Designing a Minibinder Against a Winged Helix Domain

How does a small helical protein cover exposed aromatic rings without stranding the polar groups around them? That is the problem on this winged helix-turn-helix domain-containing protein, where F28 and Y31 project from a helix beside a hairpin running from N60 to V66.

The target: MPLKPLKRNSQCARLLEYLQAGGSVTSFEAYAKFGITQLAARITELEGRGVVIARAGEENNGARYVRYSMGVEA

The starting 87-residue binder: SNLEEEELKQRAERYIVNLMIEFLRGRISRDEAVSRIIRALRRYPRFAREVIALLKELIPDQIVGEVNPQFDEIIRLLEEAFGLDDQ

Here is the predicted structure of the unmutated complex.
Amino acid sequence: MPLKPLKRNSQCARLLEYLQAGGSVTSFEAYAKFGITQLAARITELEGRGVVIARAGEENNGARYVRYSMGVEA
Amino acid sequence: SNLEEEELKQRAERYIVNLMIEFLRGRISRDEAVSRIIRALRRYPRFAREVIALLKELIPDQIVGEVNPQFDEIIRLLEEAFGLDDQ
């Protein structure tokens, strides 16, 4: 079954627009910006639609987390 | 009204999530972040369970097999402060 287009103004659509504009997010930032509580799931949805997403590990104040951004197209 | 209550909760959640962001940027310590979160929730203790649940949802380990003791300690301290640690 082909994937449905992203709904206009959905969390995934707003996230994609932000990433395409050069933005990056962690889970806390995605909540603050878009109300997203399950960022990894939203990223998986975008990847299933062919979006290339880069993941960078960050560590600050003894806490480790992931920062997501647009990946380099092959 | 339910709208006013939801707006208050969302403002508290946003404030508290921004404190977590400041902690992760290294601008405040863990203990300072916890202290400010506790102070904010004491104004609205009825939101404490939901806000702590939100923080747990935002913390999920994105890196398989990794332990994040700072996040675990933050959650432990918050649950203790509001009597939500069932242990």

All structures and outcomes here are computed, and no experiment backs them. Each variant is compared with the parent sequence, the best design so far. Swaps are always in the binder.

Q: What follows from E to V at position 57 and Q to A at 62? E57 touches target T37 and hydrogen-bonds to Q38; Q62 grazes target V66 and Y68.

A: The score is essentially unchanged, so the parent stays. V57 still meets target T37 and A62 makes no lasting contact, suggesting the glutamate's bond is dispensable.

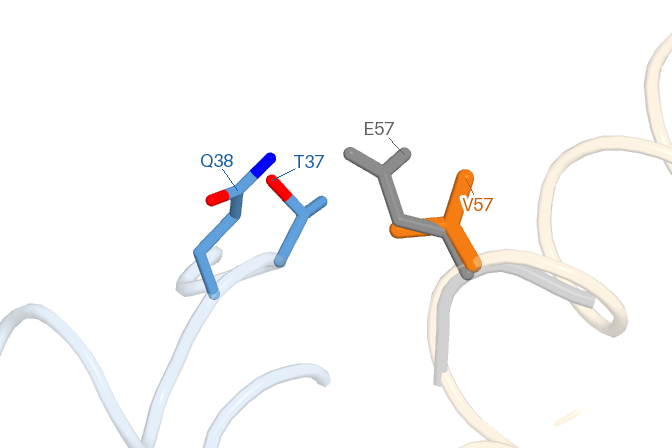
E to V at 57 near target T37 and Q38, with the old side chain gray, the new orange and target residues blue. The close-ups each come from a single predicted structure, whose polar contacts are dashed; only those that persist from model to model count as bonds in the text.

Q: Consider I to L at position 63, which has no stable contact, and E to D at 66, which forms a salt bridge with target R64. What happens?

A: Predicted binding holds level, and neither swap is kept. L63 reaches target V66, while the shorter D66 loses the bridge. Either these changes offset each other or both matter little.

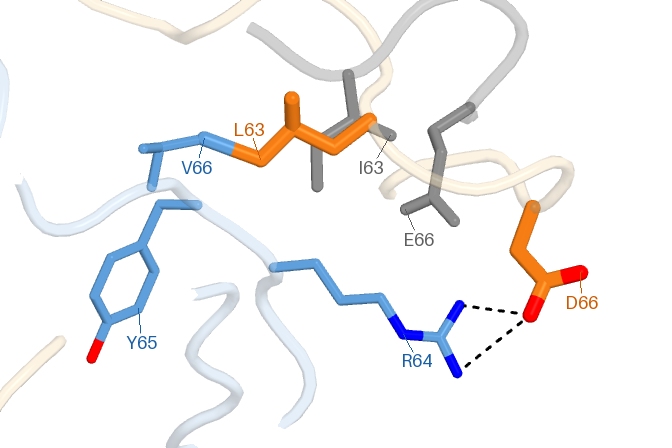
I to L at 63 and E to D at 66, with target R64, Y65 and V66.

Q: What about E to K at position 13, L to T at 24, Q to A at 62 and I to T at 63? E13 hydrogen-bonds to target Y31, and L24 touches target F28 and Y65 and bonds to N60 through its backbone. Q62 and I63 contribute little contact.

A: This variant is predicted to bind better and becomes the parent. K13 lies against target Y31, which gains a hydrogen bond from binder Q10. T24 keeps leucine's contacts and adds a backbone bond to target Y65, while A62 and T63 stay clear. The added bonds may help, but no single swap can be credited.

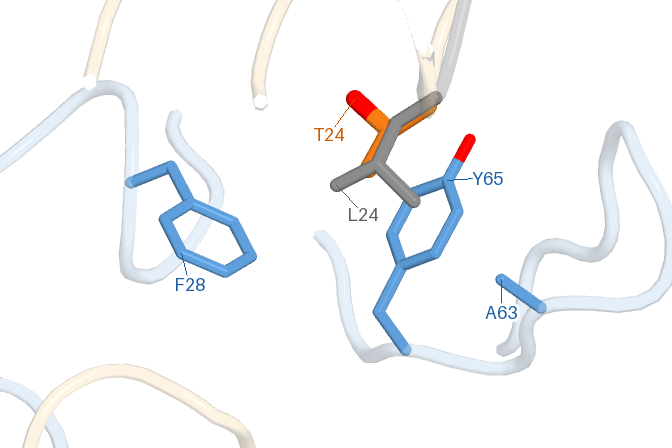
L to T at 24, with target F28, A63 and Y65.

Q: How does E to V at position 57 fare alongside V to G at 64? E57 now hydrogen-bonds to target T37; V64 has no regular partner.

A: The pair is expected to enhance affinity, and both swaps carry forward. V57 only brushes target T37 and G64 stays clear, but binder D61 now hydrogen-bonds to target S27 and the backbone of L39 and A40. Binder A62 also settles against target S27, F28 and V66. Perhaps glycine's flexibility lets this stretch reseat itself, though it is never tested alone.

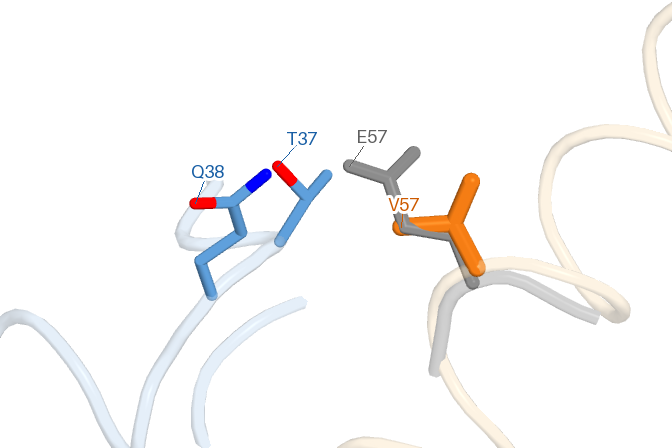
E to V at 57, with target T37 and Q38.

Q: Suppose we make K to A at position 13, T to L at 24, V to E at 57 and T to N at 63? On the target, K13 touches Y31, T24 holds F28, N60 and Y65, V57 skims T37, and T63 skims R64 and Y65.

A: The variant is inferior by the score and is dropped. E57 bonds to target Q38, but A13 hardly reaches Y31, L24 loses its backbone bonds and N63 makes no contact. Binder D61 also loses its bonds to target S27, a plausible part of the cost.

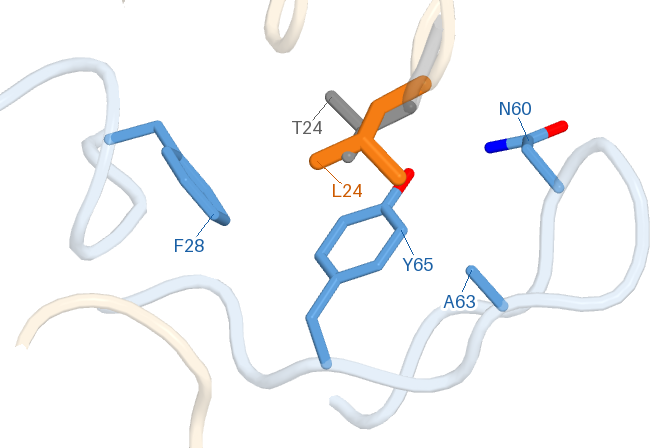
T to L at 24, with target F28, N60, A63 and Y65.

Q: What comes of A to P at position 62 and Q to E at 70? A62 touches target F28 and makes backbone bonds to S27 and V66; Q70 rests against target G62.

A: Binding is predicted to be worse, so the parent stands. E70 adds target A63, but P62 disengages and binder D61 loses its bonds to target S27. Proline has no backbone NH and restricts the chain, which probably suits this close approach poorly.

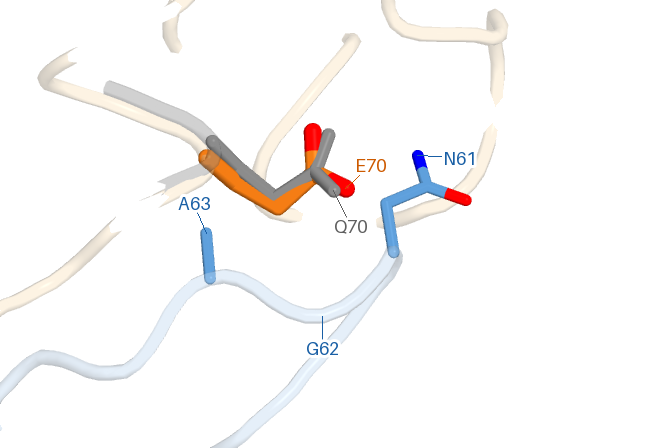
Q to E at 70, with target N61, G62 and A63.

Q: Take Q to E at position 10, now grazing target Y31, and I to L at 28, whose backbone bonds to target N61. Does the ranking move?

A: Not appreciably, and the parent remains. E10 hydrogen-bonds to target Y31 without evident benefit. L28 keeps the backbone bond, which needs no particular side chain.

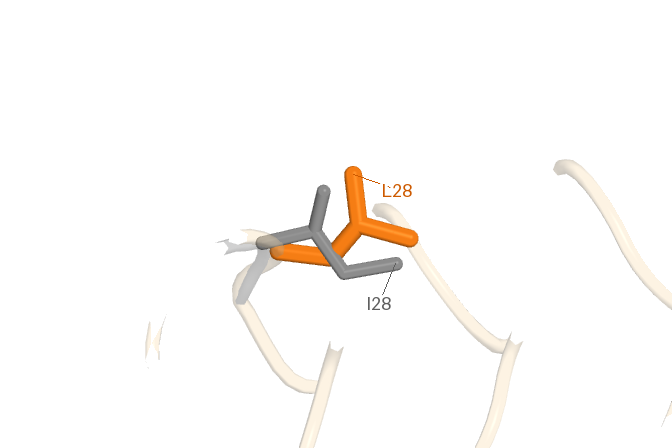
I to L at 28, with no target residue near enough to draw.

Q: What of T to L at position 24, Y to E at 44, Q to E at 70 and F to Y at 71? On the target, T24 meets F28, N60 and Y65, Q70 meets G62, and F71 meets F28 and A63. Y44 has no partner.

A: The score calls it a draw, and nothing is kept. L24 retains the backbone bonds this time, so threonine seems unnecessary for them. E44 stays clear and E70 adds target A63. Y71 leaves target F28 but bonds to the R64 backbone, perhaps an even trade.

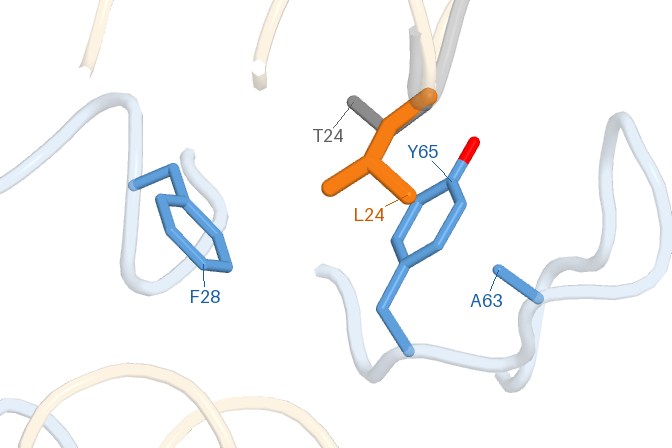
T to L at 24, with target F28, A63 and Y65.

Q: Where do F to W at position 23 and I to H at 59 lead? F23 touches target N61 and A63, with a backbone bond to N61; I59 sits against target F28.

A: They are expected to reduce affinity and are discarded. W23 adds a bond to the target N61 backbone, but H59 leaves F28 and binder D61 lets go of target S27. Polar histidine may cover the ring poorly, although tryptophan's bulk could also be responsible.

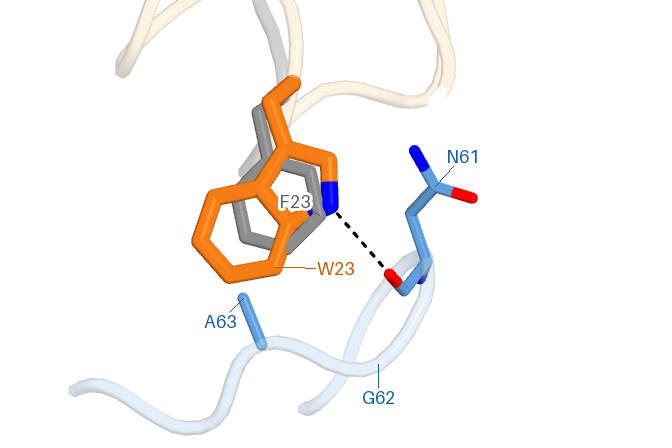
F to W at 23, with target N61, G62 and A63.

Q: What happens with R to L at position 14, which bonds to the target A32 backbone, and N to D at 68, which touches target A63?

A: Predicted affinity is about the same, leaving the parent in place. L14 trades the bond for nonpolar contact with target Y31 and A32, and D68 bonds to the target R64 backbone. Both positions appear permissive.

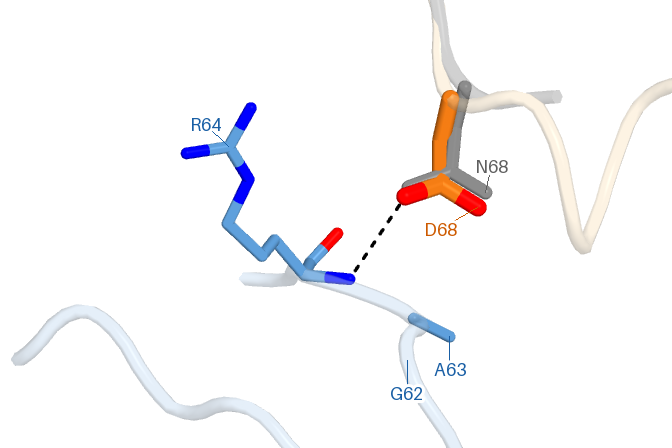
N to D at 68, with target G62, A63 and R64.

Q: And R to K at position 14, L to A at 54, D to E at 61 and F to R at 71? On the target, R14 bonds to A32, L54 covers Y31, D61 bonds to S27, L39 and A40, and F71 touches F28 and A63.

A: This variant is far inferior by the score and is rejected. No reliable complex emerges, so new contacts cannot be read. Removing hydrophobic cover from both rings while lengthening the aspartate could explain it, but the effects are inseparable.

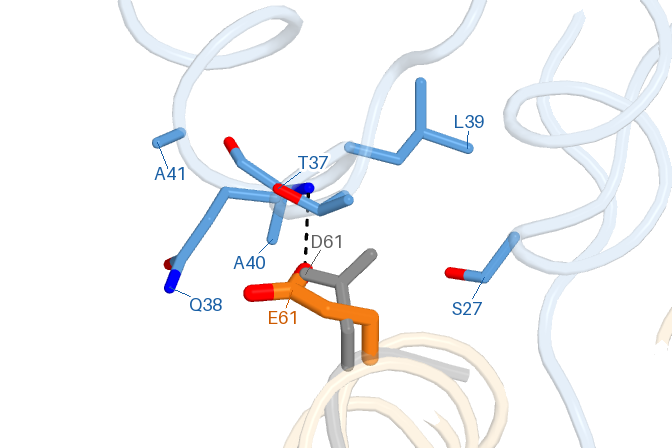
D to E at 61, with target S27 and T37 through A41.

Q: How about A to F at position 62 with Q to E at 70? A62 lies against target S27, F28 and V66, and Q70 against target G62.

A: The variant is predicted to bind worse and is set aside. F62 touches target T26, S27, F28 and Y65 but loses alanine's backbone bonds, and binder T24 parts from target Y65. E70 still meets G62. Since E70 appeared in an earlier draw, crowding by the new ring is the likelier cause.

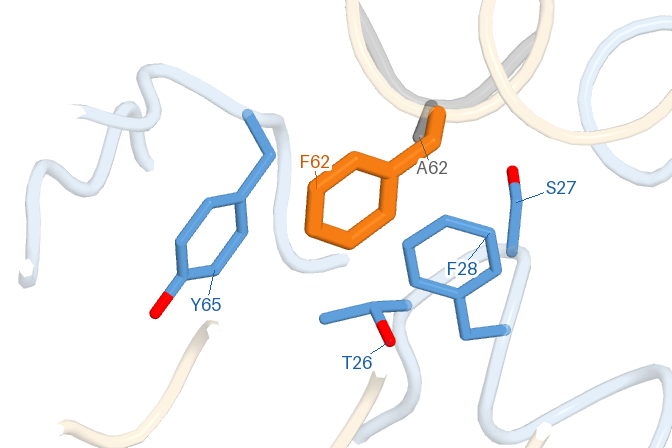
A to F at 62, with target T26, S27, F28 and Y65.

Q: What results from R to Y at position 25, A to I at 40, P to A at 60 and N to D at 68? R25 forms a salt bridge with target E29 and N68 touches target A63; the other two make no lasting contact.

A: The score hardly shifts, so the parent continues. Y25 hydrogen-bonds to target E29, suggesting a neutral donor can serve. D68 again bonds to the target R64 backbone, while I40 and A60 stay clear.

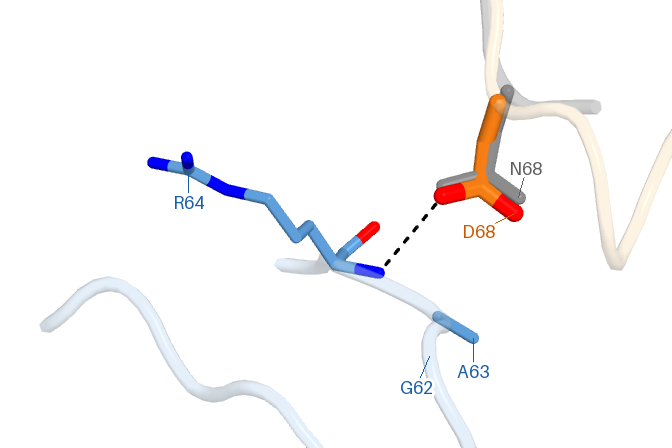
N to D at 68, with target G62, A63 and R64.

Q: What do L to Q at position 58 and D to T at 61 do? L58 nestles among target F28, Y31 and T37; D61 bonds to target S27, L39 and A40.

A: They are expected to reduce affinity greatly and are not kept. Q58 still meets both rings, now with a polar side chain, and T61 disengages. Binder I59 and A62 also leave target F28. A carboxylate suits the backbone NH groups at a helix's start, as at target L39 and A40, so its loss probably hurts, though Q58 may share the blame.

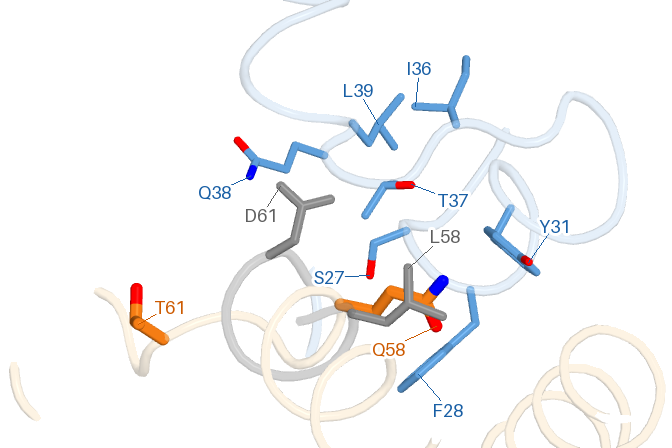
L to Q at 58 and D to T at 61, with target S27, F28, Y31 and I36 through L39.

Q: How do K to L at position 13, against target Y31, and N to D at 68, against target A63, compare?

A: They tie with the parent by the score, and it stays. L13 touches target Y31, presumably much as lysine's hydrocarbon stem does, and D68 repeats its bond to target R64.

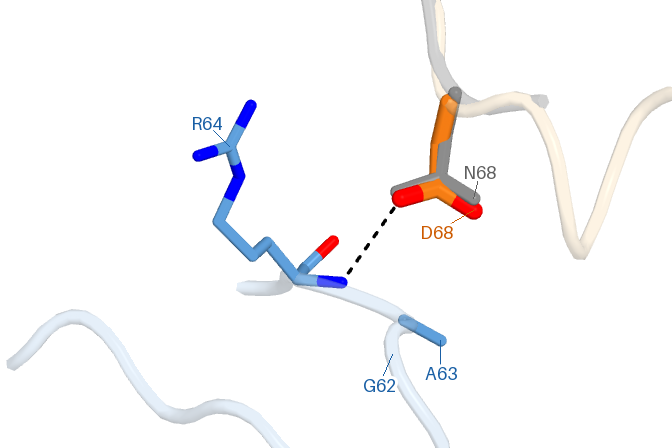
N to D at 68, with target G62, A63 and R64.

Q: What about R to V at position 14, V to K at 57, N to D at 68 and E to Q at 79? On the target, R14 bonds to A32, V57 brushes T37 and N68 touches A63. E79 has no partner.

A: Predicted binding is comparable, and none is adopted. V14 just reaches target Y31, K57 lies along T37 and Q38, D68 bonds to R64, and Q79 stays clear. These look like tolerant edge positions.

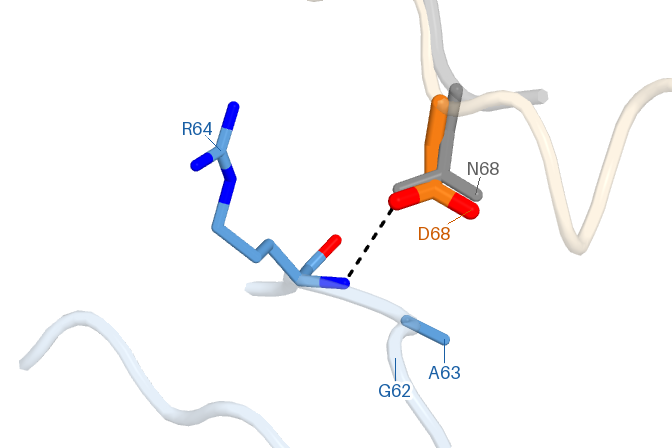
N to D at 68, with target G62, A63 and R64.

Q: What follows from R to E at positions 39 and 43, neither of which holds the target?

A: The score stays much the same, as does the parent. Neither glutamate makes contact, so these charges are probably too remote to matter.

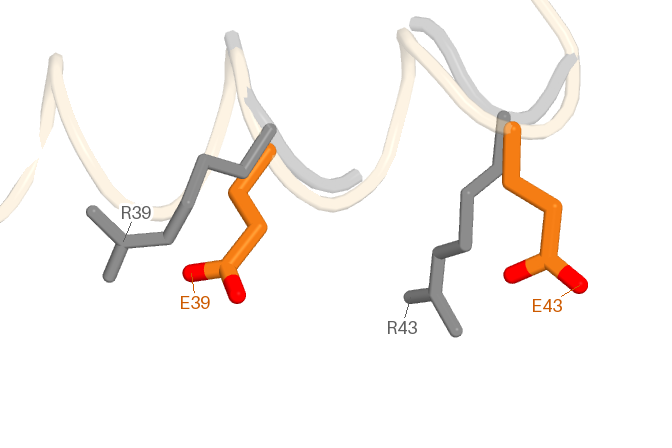
R to E at 39 and 43, with no target residue near enough to draw.

The best design overall is the fourth variant, with K13, T24, V57, A62, T63 and G64. It is superior to the start by the score, and its interface is predicted with confidence.

Its sequence: SNLEEEELKQRAKRYIVNLMIEFTRGRISRDEAVSRIIRALRRYPRFAREVIALLKVLIPDATGGEVNPQFDEIIRLLEEAFGLDDQ

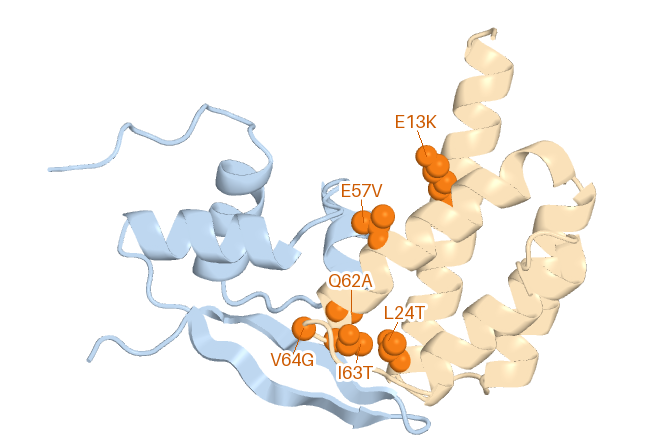
The final complex, with the target pale blue, the binder pale orange and the changed side chains as orange spheres.

For this target, the predictions favor hydrophobic cover over F28 and Y31, supplied by binder V17, M20, I21, L54, L58, I59 and F71, though the first three were never varied. They favor aspartate at binder position 61, facing target S27, L39 and A40, and a small residue with a free backbone NH at 62. Binder positions 23, 24 and 28 hold the hairpin through backbone bonds, and 25 offers target E29 a hydrogen-bond donor. Glycine at 64 is worth retaining, while binder positions 13, 14, 57 and 68 accept some variety.

The predictions argue against proline or a bulky ring at 62, replacing D61, and shrinking the residues over the rings or making them strongly polar, although each warning rests on combined swaps. Extra hydrogen bonds at the rim bring no clear predicted gain.